Reading substitutions in a minibinder against an archaeal FMN-binding protein

The target is an archaeal pyridoxamine 5'-phosphate oxidase-like FMN-binding protein: MSKFQSLLGFQMDDADIDKVLTEMGIGVLSMSAEGVPYGVPLSFGYDGDDTLYFVFLGASTDLRKETYAERASVASFTTFDVNPDGSWRSVIVAGSLDRITVDDWDTAREAMADNAYQSNLLSKYELQENPNVWELKIQDRSGRAVGQQ

The starting binder has 70 residues: SKDMEELKKMAIRGIAVLARQMKDKYPLPVGIAAAATVYELLGEEAFEKAFELLENGQMEEFIEFLEERS

Folding the sequences together gives this model.
């Protein structure tokens, strides 16, 4: 047993991980292109099963997120729930990142509506002809927590 | 494998970005949460170095430690 066990907390089970992914609305999507890492804070949706959804906003000519996502075959997503009393929950997800098509729009919209910080993002991208929406298919996930009472 | 090493670096990048965004509001709990991920992904020796920086109040150096390993 590590001498740091009280600091490191406990490994979360699948139900706890699902709860964090359902309750949190933002985190960091990390990608690598040609060995250059890029992490970006984003709102996300979770379908409750195996998929996260992201909307990439911004000017199309300089979208660094989109450039990295089109080159990356895998990505990592991290979210922290850290409280002033020192309790925290941390979830890391790894998986494949792909742009979704209009056929998947309703599924993505529903997942984003439940978790997104900014509900007005959904109305903006519902008006777009070519939505810049991406999915991360979860291949691996883990979580740790301290102070779960 | 090469894929596992890339995923670890991406995960470390993610916690570094989160730690940098949150450090001014919740510095020690943010540091501890990030260090727990270092332990999980990189092992106890990496964690001990990261935690020493936190114990010394060196939050910027702690975040740089994470960034160097991303």
């Amino acid at each position: 047993m590590s001498k740091f066990q009280s600091l490191l907390g406990f490994q979360m089970d699948d139900a706890d991980i699902d709860k964090v992914l359902t309750e949190m609305g933002i985190g960091v999507l990390s990608m690598s292109a040609e060995g250059v890492p890029y992490g970006v804070p984003l709102s996300f949706g979770y379908d409750g099963d195996d998929t996260l959804y992201f909307v990439f906003l911004g000017a199309s000519t300089d979208l660094r997120k989109e450039t990295y996502a089109e080159r990356a075959s895998v990505a990592s997503f991290t979210t922290f729930d850290v409280n002033p009393d020192g309790s925290w929950r941390s979830v890391i997800v790894a998986g494949s990142l792909d742009r979704i098509t209009v056929d998947d729009w309703d599924t993505a919209r529903e997942a984003m509506a439940d978790n997104a910080y900014q509900s007005n993002l959904l109305s903006k991208y519902e008006l777009q002809e070519n939505p810049n929406v991406w999915e991360l298919k979860i291949q691996d996930r883990s979580g740790r927590a301290v102070g779960q009472q | 494998s090469k894929d596992m090493e890339e995923l670890k670096k991406m995960a470390i990048r993610g916690i570094a970005v989160l730690a940098r965004q949150m450090k001014d509001k919740y510095p020690l709990p943010v540091g501890i949460a990030a260090a727990a991920t270092v332990y999980e992904l990189l092992g106890e020796e990496a964690f001990e170095k990261a935690f020493e920086l936190l114990e010394n109040g060196q939050m910027e150096e702690f975040i740089e430690f994470l960034e160097e390993r991303s």

The site spans target strands carrying Val28, Ser30, Phe80, Trp88 and Ile92, plus Phe4, Leu7 and Leu8 near the N-terminus. Nothing here is measured in a laboratory: every structure and outcome is computed. Substitutions are made in the parent sequence, the best binder so far. Abbreviated residues belong to the target unless marked otherwise.

In the first trial, would arginine 13 to methionine and isoleucine 32 to leucine change binding? The arginine grazes Ser30 and Pro37 through Gly39, while the isoleucine rests on Trp88. Yes, predicted binding is far stronger, and both carry forward. Methionine settles against Pro37 while leucine only skims Trp88, suggesting a benefit from nonpolar packing at 13, though neither substitution is tested alone.

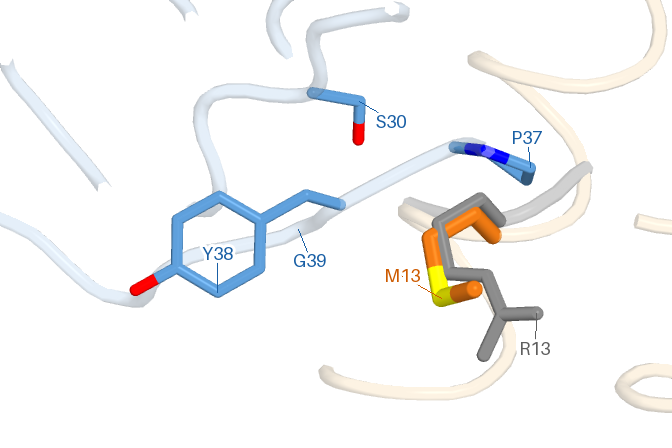
Arginine 13 (gray) to methionine (orange), with target Ser30, Pro37, Tyr38 and Gly39 in blue. Throughout, dashed lines are the polar contacts of just the one model drawn; the text follows the consensus of the predictions, so the two can differ.

Would methionine 10 to leucine and phenylalanine 47 to isoleucine tighten or loosen the grip? The methionine lies along Ser30 through Ser32, Val74 and Ala75; the phenylalanine meets Phe4 and Leu8. The modelled grip tightens, and both join the parent sequence. Leucine keeps most contacts, isoleucine makes no steady ones, and binder Thr37 gains a hydrogen bond to Ser90. The source of the gain is unclear.

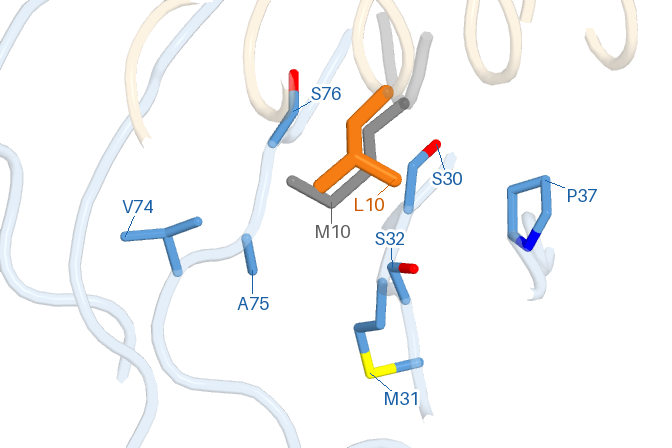
Methionine 10 to leucine, near Ser30, Met31 and Val74.

How do tyrosine 26 to arginine and alanine 36 to leucine affect complex formation? The tyrosine covers Val82 through Pro84, and the alanine touches Leu8 and Trp88. Formation is predicted to be strongly disfavoured. No reliable pose emerges, so crowding at 36 and lost aromatic packing remain guesses.

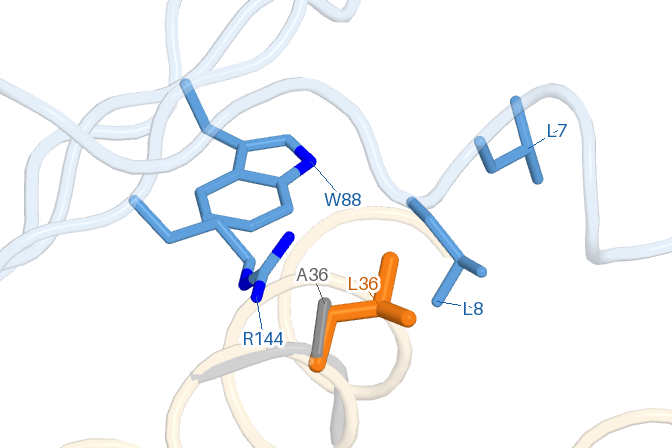
Alanine 36 to leucine, near Leu8 and Trp88.

Would leucine 10 to methionine and threonine 37 to aspartate alter binding? The leucine lines Ser30 through Ser32; the threonine touches Ile92 and hydrogen-bonds to Ser90. No, predicted binding is essentially unchanged, and the parent sequence stays. Both replacements preserve these contacts, which may explain the tolerance.

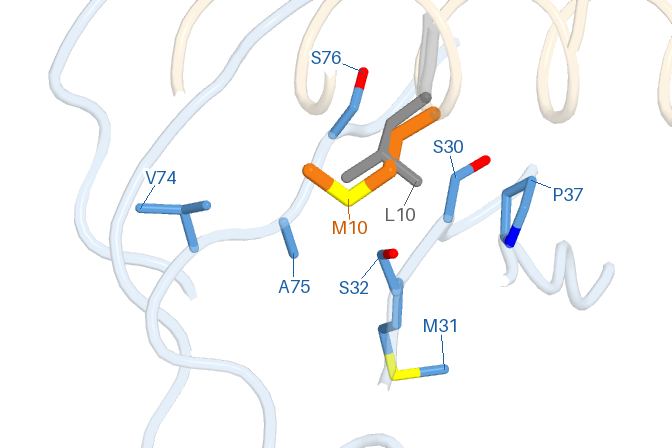
Leucine 10 to methionine, near Ser30, Ser32 and Val74.

Would the grip tighten or loosen with leucine 10 to glutamate, on that same strand, and tyrosine 26 to lysine, over Val82 through Pro84? It is predicted to loosen greatly. Glutamate adds hydrogen bonds to Ser32, and lysine bonds to the Pro84 backbone but leaves Val82 and Asn83. These bonds probably cannot repay partly burying a charge or losing the ring.

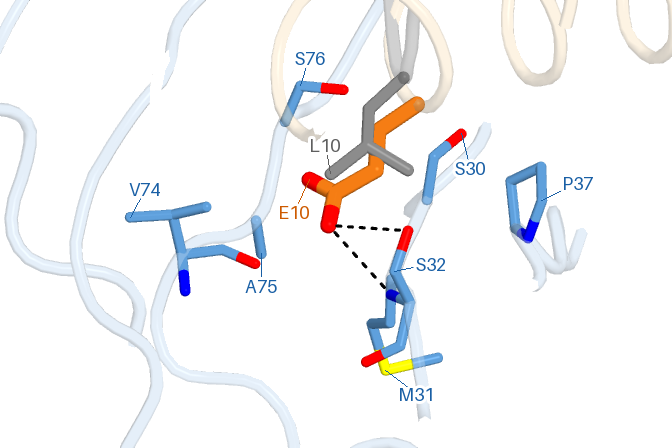
Leucine 10 to glutamate, near Ser30, Met31 and Ser32.

What do leucine 18 to isoleucine and alanine 36 to glycine do to complex formation? The leucine contacts Val28 and Thr78 through Phe80, the alanine Leu8 and Trp88. Formation is predicted to be disfavoured. Isoleucine loses Thr79 and glycine hardly reaches its neighbours. Thinner packing or a less stable helix could be responsible.

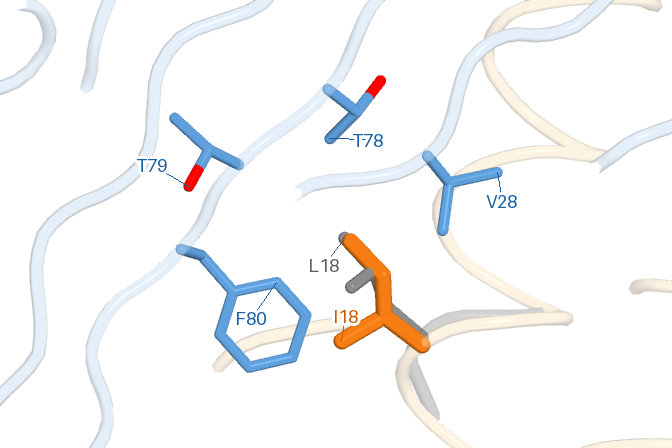
Leucine 18 to isoleucine, near Val28, Thr78, Thr79 and Phe80.

Would binding differ with alanine 36 to isoleucine, facing Leu8 and Trp88, and phenylalanine 51 to leucine, where the ring spans Phe4, Leu7 and Leu8? Yes, it is predicted to be far weaker. Isoleucine adds Leu7 and Arg144, but leucine keeps only Phe4. Bulk at 36 may crowd the site, and leucine seems too small to replace the ring.

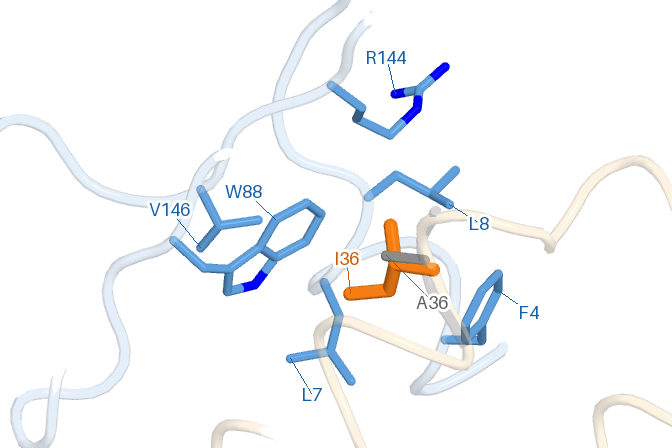
Alanine 36 to isoleucine, near Leu7, Leu8, Trp88 and Arg144.

Would isoleucine 15 to alanine and glutamate 55 to arginine tighten or loosen the hold? The isoleucine leans on Phe80, and the glutamate brushes Phe4. The computed hold tightens, and both enter the parent sequence. Alanine only grazes Phe80 and arginine has no lasting contact, while binder Pro29 regains Val82 and Gly86. The helices may seat better, but direct contacts do not explain the gain.

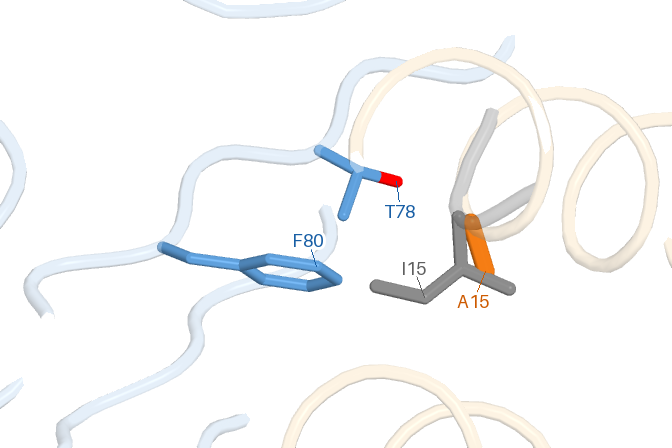
Isoleucine 15 to alanine, near Thr78 and Phe80.

How does complex formation respond to leucine 32 to glutamate and phenylalanine 51 to serine? The leucine skims Leu7 and Trp88; the ring covers Phe4, Leu7 and Leu8. Formation is predicted to be disfavoured. Glutamate hydrogen-bonds to Trp88, but serine loses touch with the target, and that missing hydrophobic cover likely outweighs the bond.

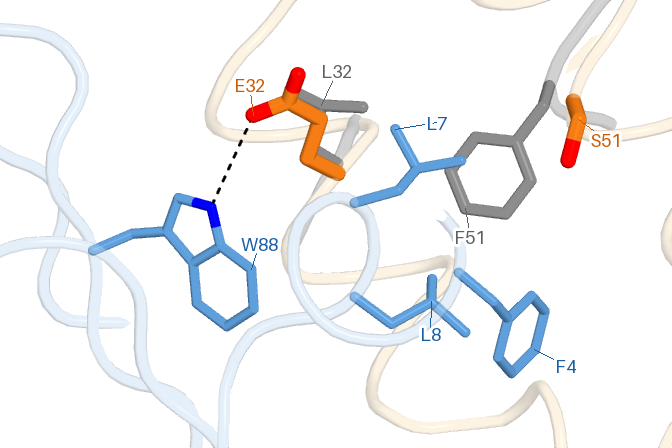
Phenylalanine 51 to serine and leucine 32 to glutamate, near Phe4, Leu7, Leu8 and Trp88.

Would leucine 10 to isoleucine and threonine 37 to methionine change binding? The leucine now meets Ser30, Met31 and Pro37, the threonine Ser90 and Ile92. Yes, modelled binding is much weaker. Both replacements touch more of the target, but the Ser90 hydrogen bond disappears. That loss, or the awkward fit of a beta-branched side chain at 10, may be the cost.

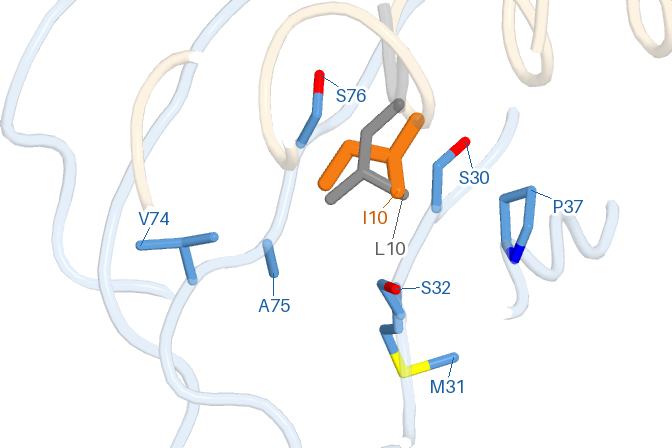
Leucine 10 to isoleucine, near Ser30, Pro37, Val74 and Ser76.

Would glutamate 6 to serine and phenylalanine 51 to arginine tighten or loosen the grip? The glutamate hydrogen-bonds to Ser32 and touches Val74; the ring covers Phe4, Leu7 and Leu8. The predicted grip loosens sharply. Serine makes no steady contact and arginine retains only Phe4, so lost reach and a charge beside a greasy patch may both matter.

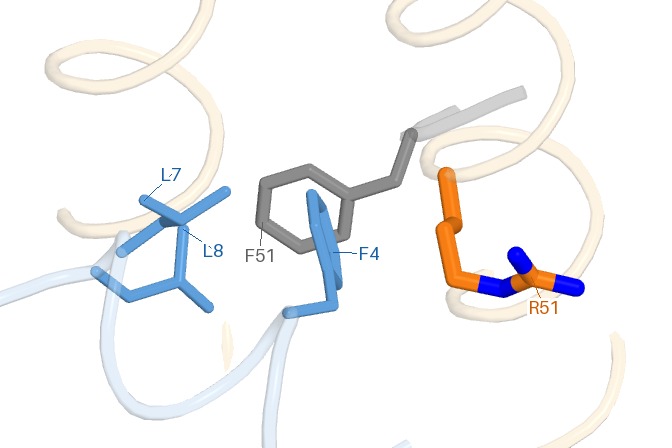
Phenylalanine 51 to arginine, near Phe4, Leu7 and Leu8.

What becomes of complex formation with leucine 7 to glutamate and leucine 10 to glutamate? The first leucine rests on Val74 and Ala94, the second on Ser30, Met31 and Pro37. Formation is predicted to be heavily disfavoured, with no trustworthy bound arrangement. Two carboxylates probably suit this largely nonpolar surface poorly.

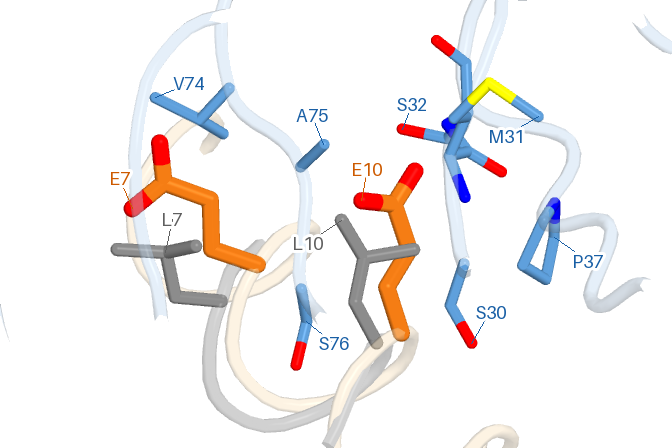
Leucines 7 and 10 to glutamate, overlaid on the parent's pose near Ser30, Pro37 and Val74.

Would valine 17 to alanine and valine 30 to methionine affect binding? The first valine sits against Val28, Gly39 and Pro41, the second against Val82. Yes, binding is expected to be far weaker. Methionine adds Phe80, but alanine keeps only Val28, and binder Gly14 loses its backbone hydrogen bond to Ser30. A gap at 17 or bulk at binder position 30 may unseat the first helix.

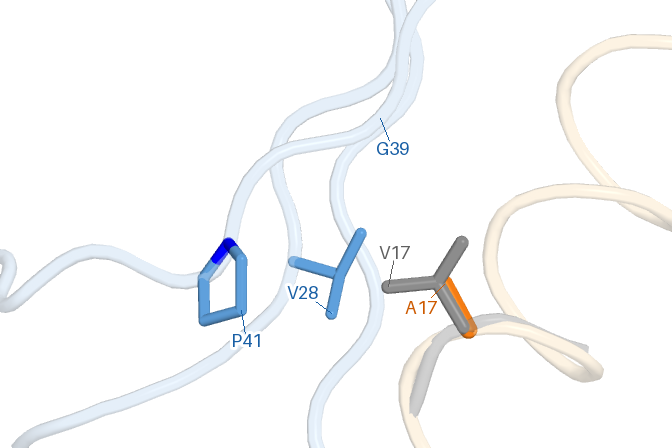
Valine 17 to alanine, near Val28, Gly39 and Pro41.

Would aspartate 3 to isoleucine and alanine 36 to serine tighten or loosen the hold? The aspartate brushes Ser73 and Val74; the alanine meets Leu8 and Trp88. Likely neither, by prediction, so the parent sequence stays. Isoleucine rests on Val74, while serine, apparently small enough to fit, keeps alanine's contacts and hydrogen-bonds to the Leu7 backbone.

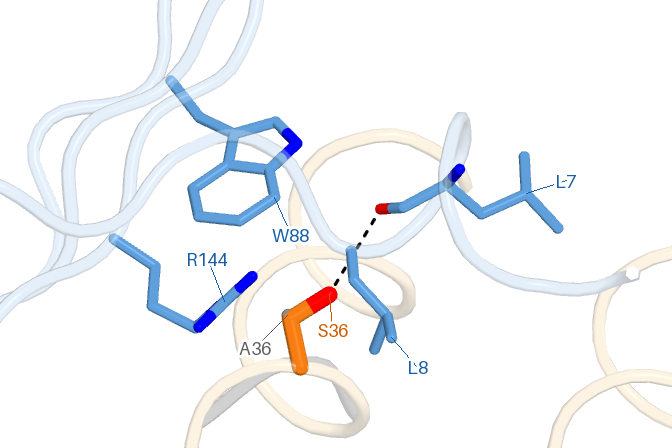
Alanine 36 to serine, near Leu7, Leu8 and Trp88.

How do glutamate 6 to lysine and alanine 34 to valine affect complex formation? The glutamate bonds to Ser32, and the alanine touches Phe80. Formation is predicted to be strongly disfavoured. Lysine bonds to Ser73 instead, valine stays on Phe80, and binder Tyr26 and Pro29 leave Val82. The switched bond or the added bulk may shift the binder.

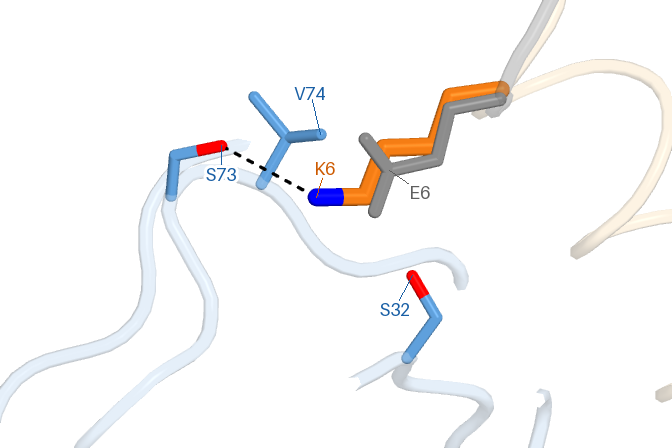
Glutamate 6 to lysine, near Ser32, Ser73 and Val74.

Would binding differ with alanine 33 to leucine, against Phe80 and Trp88, and phenylalanine 51 to isoleucine, over Phe4, Leu7 and Leu8? Yes, computed binding is far weaker. Leucine trades Phe80 for Ser90, isoleucine keeps only Phe4, and binder Leu18 loses Val28 and Thr78. Extra volume at 33 may prop the surfaces apart, compounding the ring's loss.

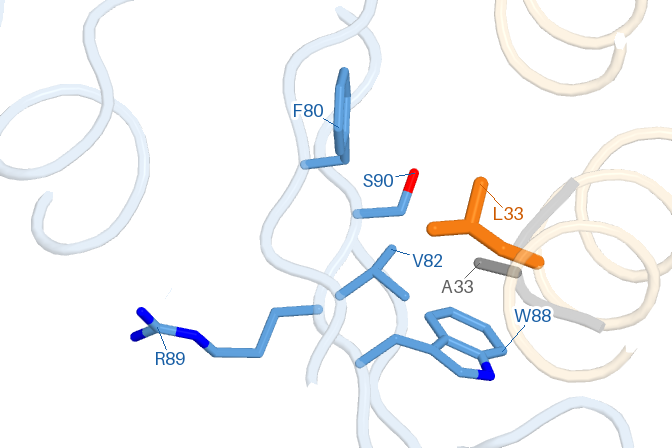
Alanine 33 to leucine, near Phe80, Trp88 and Ser90.

Would glutamate 6 to threonine and methionine 22 to tryptophan tighten or loosen the grip? The glutamate engages Ser32 and Val74, the methionine Phe80 and Val82. It is predicted to loosen. Threonine loses the Ser32 hydrogen bond and tryptophan merely grazes Ile26 and Tyr117, suggesting that one is too short and the other too bulky.

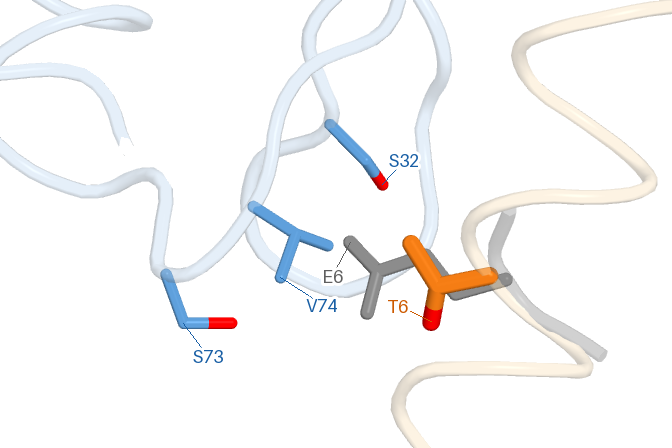
Glutamate 6 to threonine, near Ser32, Ser73 and Val74.

What do valine 17 to aspartate and tyrosine 39 to valine mean for complex formation? The original valine meets Val28, Gly39 and Pro41, and the tyrosine lies on Leu8. Formation is predicted to be strongly disfavoured. No dependable pose results, though burying a charge at 17 is a plausible cause.

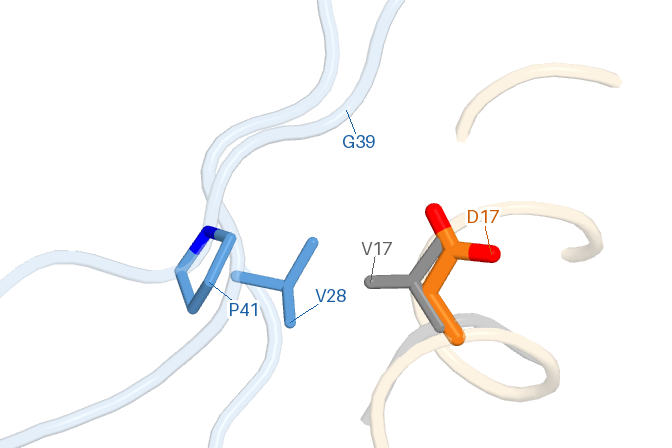
Valine 17 to aspartate, near Val28, Gly39 and Pro41.

The best design comes from the eighth trial and is predicted to bind far more strongly than the start. It carries binder Leu10, Met13, Ala15, Leu32, Ile47 and Arg55: SKDMEELKKLAIMGAAVLARQMKDKYPLPVGLAAAATVYELLGEEAIEKAFELLRNGQMEEFIEFLEERS

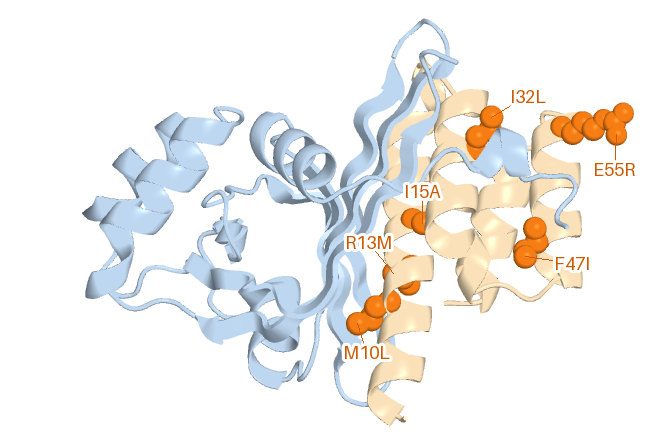
The final complex, with the target pale blue, the binder pale orange and side chains differing from the start as orange spheres.

Because substitutions come in pairs, lessons about single positions are inferences. Along the binder's first helix, the predictions favour nonpolar side chains against the target strands: leucine at 7 and 18, leucine or methionine at 10, methionine at 13 and 22, and valine at 17. They also favour binder Tyr26 over target Val82 and Pro84, and binder Phe51 across target Phe4, Leu7 and Leu8.

The preferred polar links join binder Glu6 to target Ser32, the binder Gly14 backbone to target Ser30, and threonine or aspartate at binder position 37 to target Ser90. Where the second helix faces the target's Phe80 and Trp88, the predictions favour alanine at 33 and 34, and alanine or serine at 36. They argue against adding bulk there, placing acidic side chains at 7, 10 or 17, and giving up the rings at 26 and 51.